A proline sits in a loop of the general secretion pathway protein GspF from unclassified Ectothiorhodospiraceae, offering its small nonpolar ring beside a helix rich in acidic residues. This surface is the target for a 91-residue minibinder. All structures and binding outcomes described here come from computation, not from measurement.

Target sequence: MKYKNHPKSVEQYVKLVDDTLIDVEEFMACLEFDMDEPGEQLHILEPIAAVLTKMRAEMTDGSYLFGKDDLPFMDVANKLSQSLPFTQHLAVINETHIKGLDIEDD

Starting binder: SKFFRALVGLAIKSGGRLGALLAIRENADDYIDNEDAFVDAVREVIEDDLRSYGYDIDDPDINIPTDEQIRAAYELAFGDVSLEEFLRRLQ

In silico complex, binder last:
């Protein structure tokens, strides 16, 4: 229950997904610049970007569905929580995916 | 770079996103001798970013770095603090 605060509107949820994807891609680009062996971390990060990209495309065409199970990137996000600058956002996206928007608490 | 690593460390410790923090780089020269301006800029960016997603920044469950942690990032970026010492101070 660490992430009780999450998006209260569709617009906020879409913005969070967009911005998180940008951060993943920027971090991947910086790894290629700063690391001797970036391939291992890129291999781990590329699936995260792919899931977010698919989610974002589904949100645009109206096919996105809230679910009941963790999104595919959560195992990786939990393993790398102390190394990645966006794991809290991934967790919030996952909570929103499962629990829906935080509209009714206001 | 040390500036980049300082901002990444703050992003890891907060709900603020890396991209919003990286925008601070555009004004890096303004902070060289003005630690308080850096602290204010970082805090404003993080809080505004969190609010943009609907977060309540007064909720104790939201991770926002302390002024001490932000000052540690300043010392990594502009001072003599090593990356190892910075990471220790973030804890």
């Amino acid at each position: 229950m660490k992430y009780k605060n999450h998006p209260k509107s569709v617009e906020q949820y879409v913005k969070l997904v967009d911005d998180t994807l940008i951060d993943v891609e920027e971090f991947m680009a910086c790894l290629e610049f700063d690391m001797d062996e970036p391939g291992e971390q890129l291999h781990i990060l590329e699936p995260i970007a792919a899931v977010l990209t698919k989610m974002r495309a589904e949100m645009t065409d109206g096919s996105y569905l809230f679910g009941k199970d963790d999104l595919p990137f959560m195992d990786v996000a939990n393993k790398l929580s102390q190394s990645l600058p966006f794991t809290q956002h991934l967790a919030v996206i996952n909570e929103t995916h499962i629990k829906g928007l935080d509209i009714e608490d206001d | 770079s040390k500036f980049f690593r300082a901002l990444v460390g703050l992003a890891i410790k907060s709900g603020g996103r890396l991209g919003a923090l990286l925008a601070i780089r555009e004004n890096a020269d303004d902070y060289i001798d003005n630690e308080d301006a850096f602290v204010d800029a970082v805090r404003e960016v993080i809080e505004d970013d969190l609010r943009s997603y609907g977060y309540d920044i007064d909720d104790p469950d939201i991770n926002i770095p302390t002024d001490e942690q932000i000052r540690a990032a300043y010392e990594l970026a502009f001072g003599d603090v090593s990356l190892e010492e910075f990471l220790r101070r973030l804890q």

In the starting model, the binder's first helix lays Val8, Ala11 and Ile12 against that proline, target Pro85. The start of its second helix meets target Asp23, while its third helix and the following loop reach target Asp19, His89 and the N-terminal segment. Each variant is compared with its parent, the best design up to that point.

## Arg17→Tyr and Asp56→His

The first variant pairs two loop mutations, Arg17→Tyr and Asp56→His, and comes out behind in the prediction. In the parent, binder Arg17 lies against target Asp19, Asp23 and His89 and forms a salt bridge with Asp23, whereas binder Asp56 only grazes target Asn5. Losing a positive charge beside two carboxylates is a plausible cost, but the variant has no reliable bound model, and the two mutations cannot be separated.

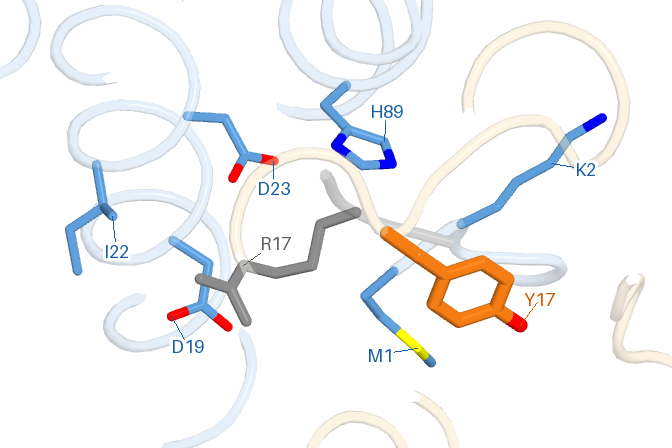
Arg17→Tyr near target Asp19, Asp23 and His89, with the old side chain in gray, the new one in orange and target residues in blue. The close-ups each come from a single predicted structure, whose polar contacts are dashed; a bond that most other predictions lack is treated as absent in the text.

## Tyr55→Val

Tyr55→Val, in the loop after the binder's third helix, is predicted to diminish binding. The tyrosine rests against target Asn5, His6 and Val92, linking the N-terminal segment with a helix. Valine may be too short to span that gap in this arrangement, although its own position is uncertain.

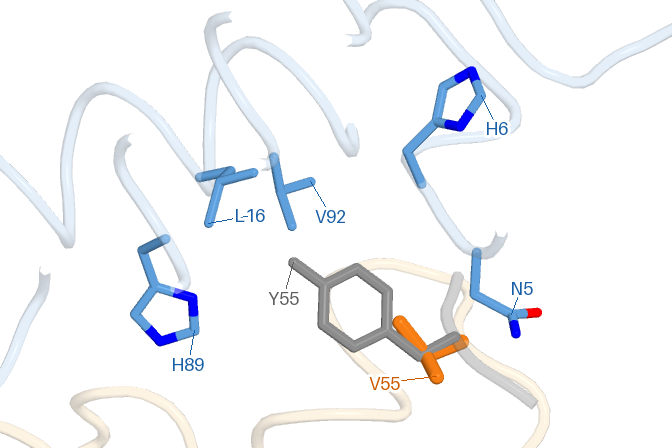
Tyr55→Val laid onto the parent's pose, with target Asn5, His6 and Val92.

## Arg51→Glu

Reversing a charge on the third helix with Arg51→Glu leaves predicted binding about the same. Neither side chain keeps a steady contact with the target, which probably explains the indifference. Binder Tyr55 picks up a contact with target His89 to no clear benefit, and the parent is kept.

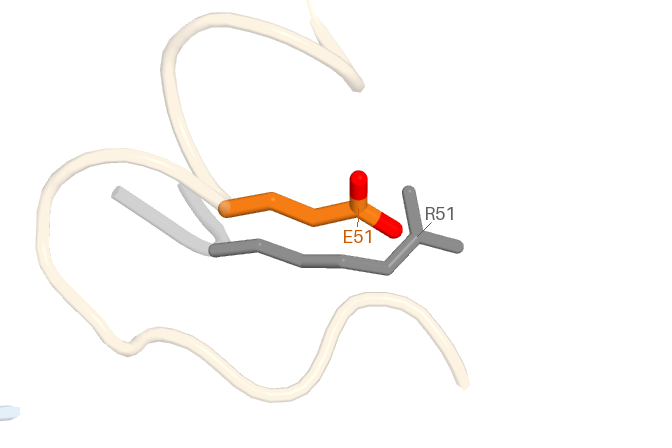
Arg51→Glu, with no target residue close enough to be drawn.

## Val8→Ile and Tyr53→Phe

Together, Val8→Ile in the first helix and Tyr53→Phe in the third put the variant behind in the prediction. The parent's Val8 touches target Pro85. Its Tyr53 lies against target Lys15, Leu16, Asp19 and His89, and makes a hydrogen bond to Asp19. Both mutations look conservative, adding a carbon in one place and removing a hydroxyl in the other, yet the binder can no longer be placed with confidence. This pair alone cannot say which is responsible.

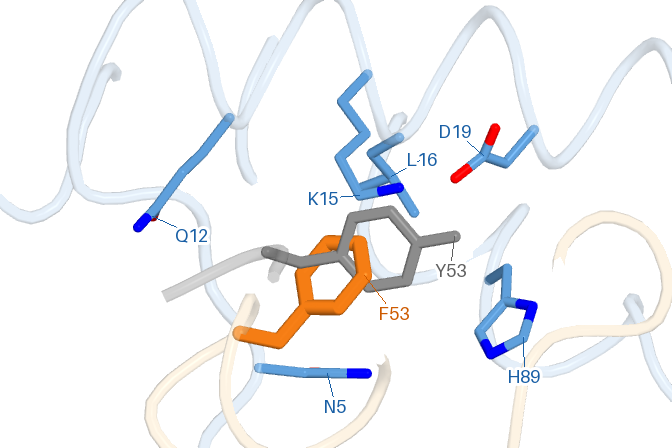
Tyr53→Phe among target Lys15, Leu16, Asp19 and His89.

## Tyr53→Phe

On its own, Tyr53→Phe is also predicted to diminish binding. Phenylalanine keeps the ring but cannot form the hydrogen bond to target Asp19. The variant gives no dependable structure, but a reasonable inference is that a ring in this spot, pressed against a carboxylate, benefits from having a polar tip.

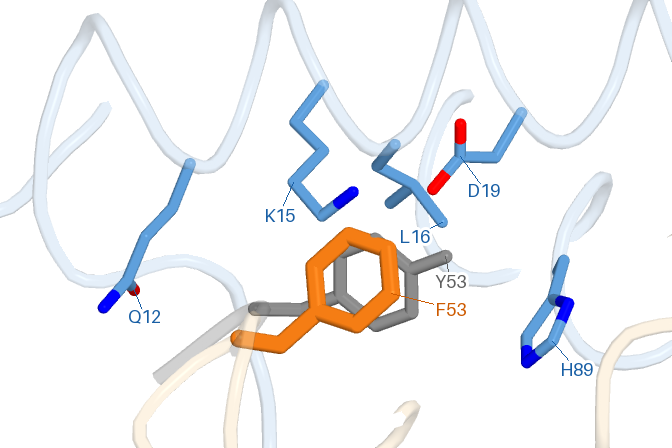
Tyr53→Phe beside target Gln12, Lys15, Leu16, Asp19 and His89.

## Ile12→Met and Ser14→Thr

The first-helix pair Ile12→Met and Ser14→Thr comes out behind the parent in the prediction. Binder Ile12 nestles against the target loop from Gln82 through Pro85, while Ser14 has only a glancing contact with target Gln88. Trading a compact, branched side chain for a long, flexible one could loosen the fit to that loop. With no trustworthy pose, a contribution from the threonine remains possible.

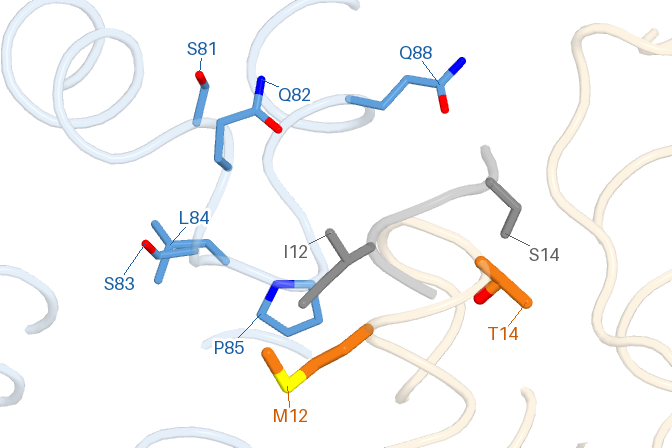
Ile12→Met and Ser14→Thr with target Ser81 through Pro85 and Gln88.

## Val8→Ile

Taken alone, Val8→Ile is predicted to diminish binding, so each half of the earlier pairing with Tyr53→Phe is unfavorable by itself. Binder Val8 sits against target Pro85, whose rigid ring may leave little room for an extra carbon. Crowding is only an inference, since the isoleucine's placement is unresolved.

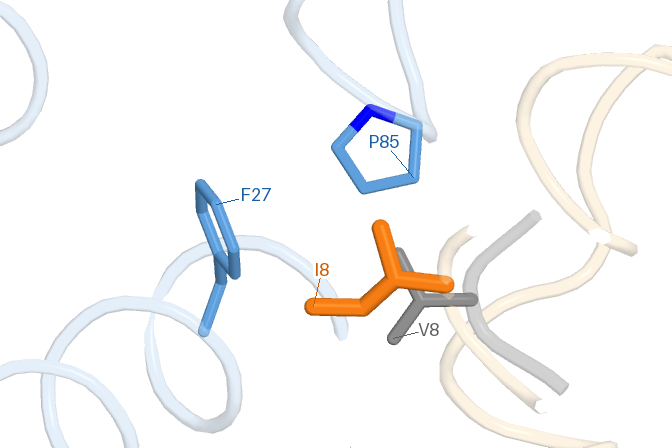
Val8→Ile next to target Phe27 and Pro85.

## Ala11→Thr and Ile12→Arg

With Ala11→Thr and Ile12→Arg, both in the first helix, the design falls behind in the prediction. Both original side chains make nonpolar contact with target Pro85, and Ile12 also covers the loop leading up to it. The replacements are larger and more polar, which probably suits this close fit poorly. No convincing complex emerges, and the starting design remains the parent.

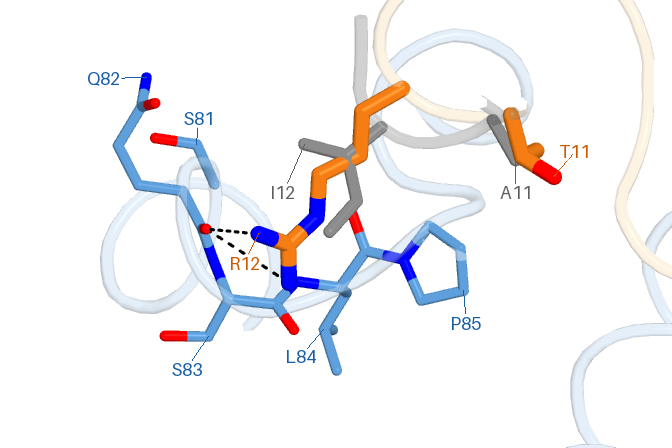
Ala11→Thr and Ile12→Arg beside target Ser81 through Pro85.

## Gly16→Ala and Gly19→Arg

Replacing two glycines, through Gly16→Ala in the loop and Gly19→Arg in the second helix, is predicted to boost binding. Binder Arg19 keeps the backbone hydrogen bond that glycine made to target Asp23 and adds packing against Ile22. Its positive charge may also suit this acidic helix. Binder Ala16 has no lasting target contact, where glycine had brushed His89. Either mutation might help by stiffening the backbone, so neither gets sole credit.

The whole pose shifts as well. Binder Ser14 gains a backbone hydrogen bond to target Tyr3, and binder Leu22 meets target Glu26. In exchange, the binder loses Ala11's packing on Pro85, Gly15's hydrogen bond to His89 and Arg17's salt bridge to Asp23, and Arg17 now sits near the like charge of target Lys15. Both mutations are carried forward.

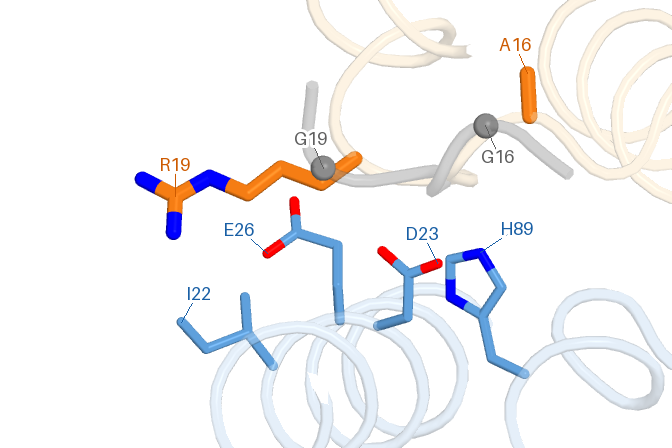
Gly16→Ala and Gly19→Arg with target Ile22, Asp23, Glu26 and His89.

## Ala11→Val and Asn63→Tyr

Adding Ala11→Val and Asn63→Tyr leaves the variant far behind its new parent in the prediction. In that parent, binder Ala11 just skims target Pro85, and the loop residue Asn63 makes a backbone hydrogen bond to target Tyr3. A light contact does not necessarily mean spare room, and valine is also less comfortable in a helix than alanine. The bulky tyrosine could equally disturb its loop, and there is no reliable structure to decide between them.

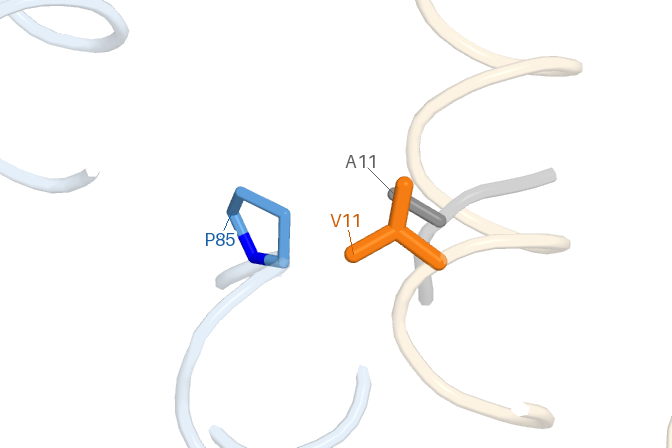
Ala11→Val beside target Pro85.

## Leu18→Arg and Arg19→Tyr

At the start of the second helix, Leu18→Arg with Arg19→Tyr is predicted to diminish binding sharply. Both parent residues make backbone hydrogen bonds to target Asp23, with Leu18 lying against target Phe27 and Pro85, and Arg19 against Ile22. The variant, whose pose is uncertain, effectively moves the positive charge back one position. That probably points it at a nonpolar patch, though the new tyrosine may share the blame.

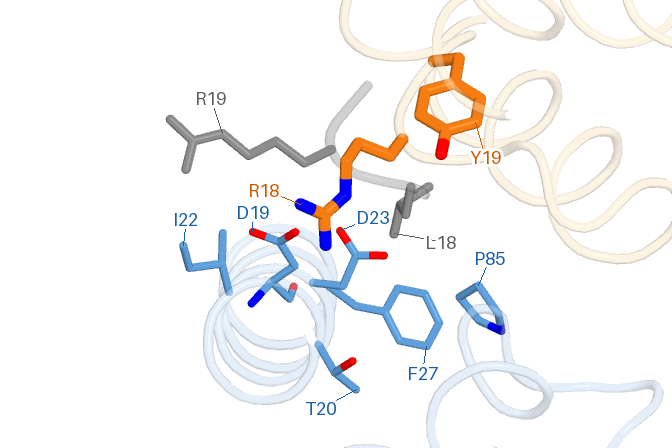
Leu18→Arg and Arg19→Tyr laid onto the parent's pose, with target Ile22, Asp23, Phe27 and Pro85.

## Val8→Ile and Leu18→His

The combination of Val8→Ile and Leu18→His comes out behind in the prediction. Binder Val8 touches both target Phe27 and Pro85, but isoleucine keeps only Phe27. Binder His18 still reaches both and forms a hydrogen bond to the backbone of target Asp23. Nearby, binder Arg19 trades its backbone hydrogen bond to Asp23 for a salt bridge, and Arg17 leaves target Asp19 and Lys15.

The new polar contacts apparently do not make up for what is lost. Histidine may also be a poorer match than leucine for a nonpolar patch.

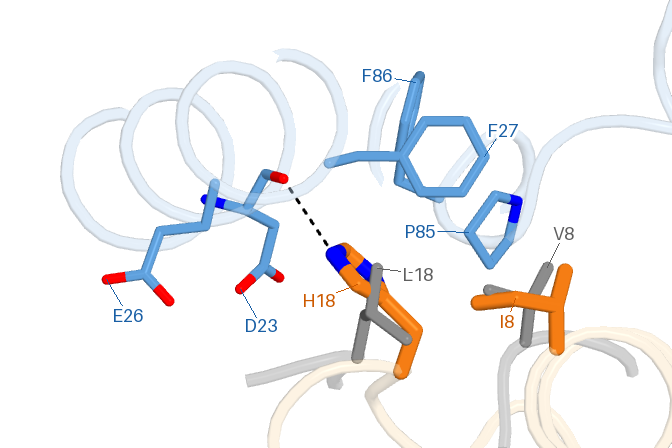
Val8→Ile and Leu18→His with target Asp23, Phe27 and Pro85.

## Phe4→Ile

Phe4→Ile, early in the first helix, comes out ahead in the prediction. Phenylalanine lies against target Phe27 and Cys30, whereas isoleucine sits farther along, against Cys30, Asp34 and Met35. Binder Ser1 gains a backbone-to-backbone hydrogen bond with target Asp34, and binder Leu18 and Leu22 reach target Glu26 and Cys30, respectively. The bond from binder Ser14 to target Tyr3 is lost.

The smaller side chain seems to let the binder settle along the target helix. This variant becomes the parent.

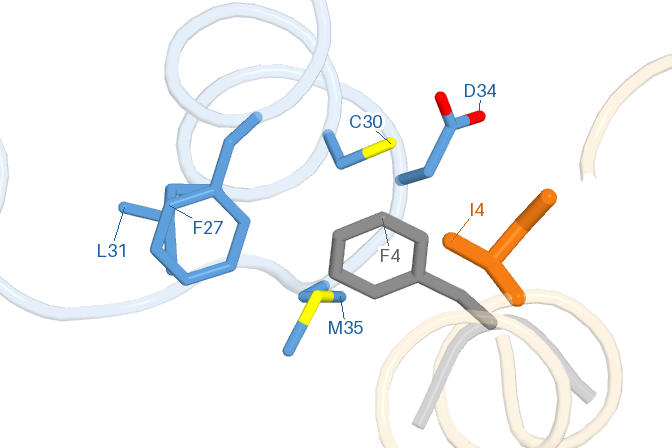
Phe4→Ile with target Phe27, Cys30, Asp34 and Met35.

## Leu18→Tyr

The single mutation Leu18→Tyr is predicted to diminish binding by a wide margin. Binder Leu18 fits among target Glu26, Phe27 and Pro85 while its backbone bonds to Asp23. The longer, rigid tyrosine may not fit while the rest of the interface stays as it is, though the variant cannot be positioned well enough to show a clash.

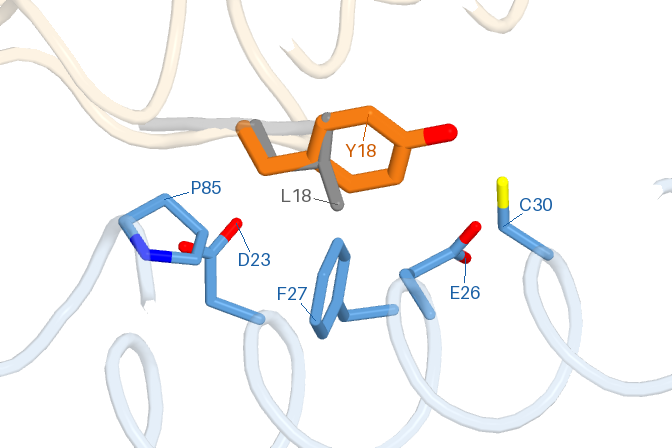
Leu18→Tyr among target Asp23, Glu26, Phe27, Cys30 and Pro85.

## Ile12→Val and Arg17→Lys

Two conservative mutations, Ile12→Val and Arg17→Lys, land far behind the parent in the prediction. Binder Ile12 still covers target Gln82 through Pro85, and Arg17 now forms a salt bridge with target Asp19 while touching Asp23. Valine offers less surface, and lysine keeps the charge but lacks arginine's broad hydrogen-bonding group. Either loss could matter, and no credible bound arrangement is available to tell them apart.

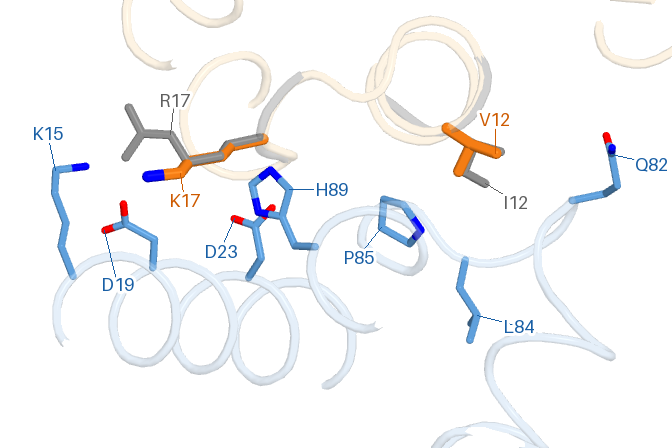
Ile12→Val and Arg17→Lys laid onto the parent's pose, with target Asp19, Asp23, Gln82, Leu84 and Pro85.

## Leu18→Tyr and Tyr53→Ile

Leu18→Tyr returns alongside Tyr53→Ile, and the pair is predicted to boost binding. Binder Tyr18 keeps leucine's contacts and extends to target Cys30. At binder position 53, the hydrogen bond to target Asp19 disappears, and isoleucine settles against Gln88, His89 and Val92. Binder Gly15 now makes backbone-to-backbone hydrogen bonds with target Phe86, Thr87 and Gln88. Binder Arg17 moves clear of target Lys15, while Ser1 loses its bond to target Asp34 and Ile4 its contact with Cys30.

Tyr18 alone fares much worse in the same parent, so Ile53 is what changes the result. Releasing Asp19 may let the binder adjust enough to accommodate the new ring, with the branched isoleucine finding packing that the earlier phenylalanine perhaps could not. Ile53 is not tested alone, and the two mutations go forward together.

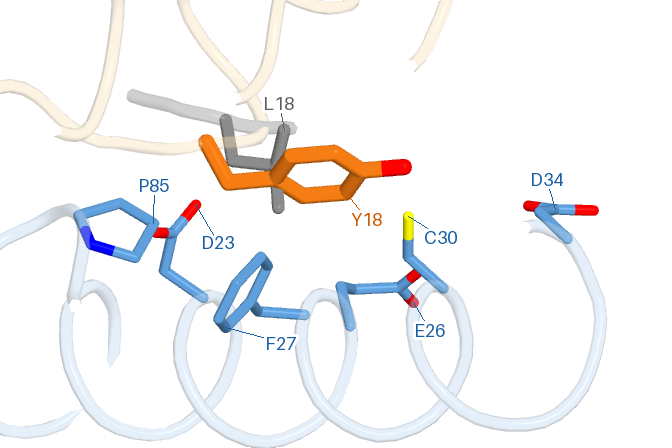
Leu18→Tyr with target Asp23, Glu26, Phe27, Cys30, Asp34 and Pro85.

## Tyr55→Val in the current parent

Made in this background, Tyr55→Val comes out ahead in the prediction and is kept. The parent's Tyr55 lies against target Gln88 and Val92, with a hydrogen bond to Gln88. Valine gives these up and touches target Tyr3, while binder Ile62 gains a contact with target Lys2.

The same mutation is unfavorable in the starting design. One likely difference is that binder Ile53 now covers Gln88 and Val92, making the large ring dispensable and freeing the loop to meet the target's N-terminus.

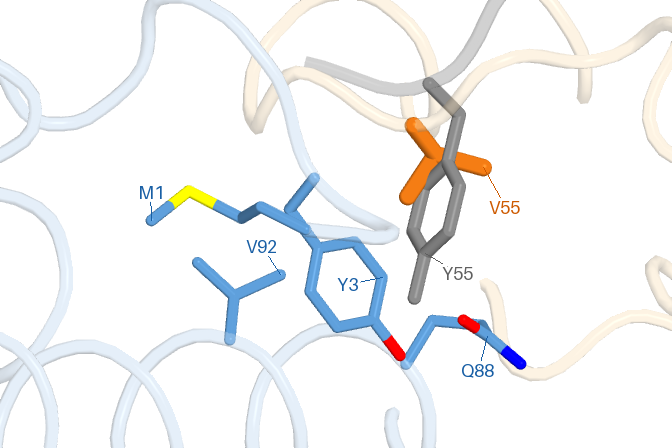
Tyr55→Val with target Met1, Tyr3, Gln88 and Val92.

## Asp61→Ser

The loop mutation Asp61→Ser finishes about level with the parent in the prediction. Aspartate and serine alike make only fleeting contact with target Lys2, so the negative charge appears to contribute little. The mutation is not carried forward.

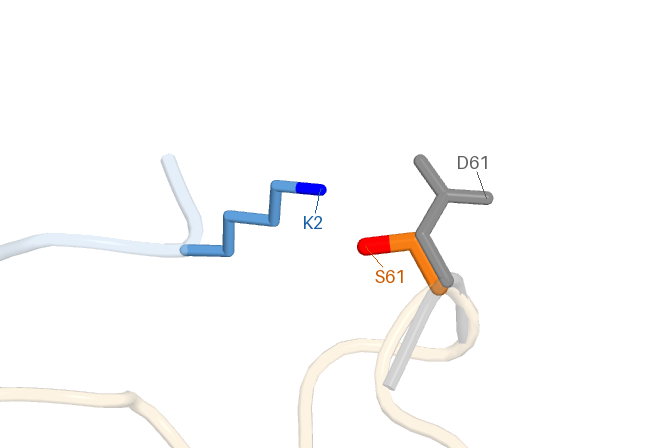
Asp61→Ser near target Lys2.

## What this target wants from a binder

The best design carries Phe4→Ile, Gly16→Ala, Leu18→Tyr, Gly19→Arg, Tyr53→Ile and Tyr55→Val. It comes out far ahead of the starting binder in the prediction, with a confidently modelled interface.

Final binder: SKFIRALVGLAIKSGARYRALLAIRENADDYIDNEDAFVDAVREVIEDDLRSIGVDIDDPDINIPTDEQIRAAYELAFGDVSLEEFLRRLQ

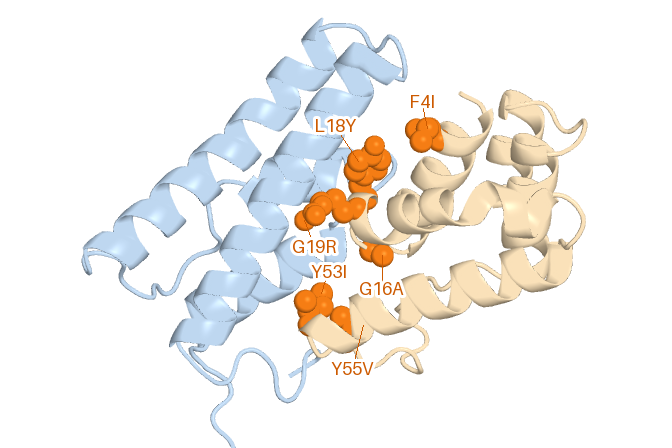
The final complex, with the target in pale blue, the binder in pale orange and side chains that differ from the start as orange spheres.

The predictions favor a close nonpolar fit around target Pro85 and Phe27, supplied by binder Val8, Ala11 and Ile12. Every variant that alters one of these falls behind, although only Val8→Ile is tested alone. At binder position 4, isoleucine is preferred to phenylalanine, even though it is not among the final design's main contacts.

Backbone hydrogen bonds hold the middle of the modelled interface. The binder's small Gly15 and Ala16 pair with the target backbone in the stretch from Phe86 to Gln88, and binder positions 18 and 19 bond to target Asp23. The favored designs present arginines at 17 and 19 to the acidic helix and a largely nonpolar side chain at 18. Variants that replace Arg17, or put arginine or histidine at 18, are disfavored, though each carries a second mutation.

Toward target Gln88, His89, Val92 and the N-terminus, the predictions favor compact, branched side chains at binder positions 53 and 55, but only in context. Tyr18 is favored together with Ile53, and Val55 once both are present. The changes to avoid are making either Leu18→Tyr or Tyr55→Val while Tyr53 remains, simply stripping Tyr53 of its hydroxyl, and adding bulk or charge to the first helix where it faces Pro85.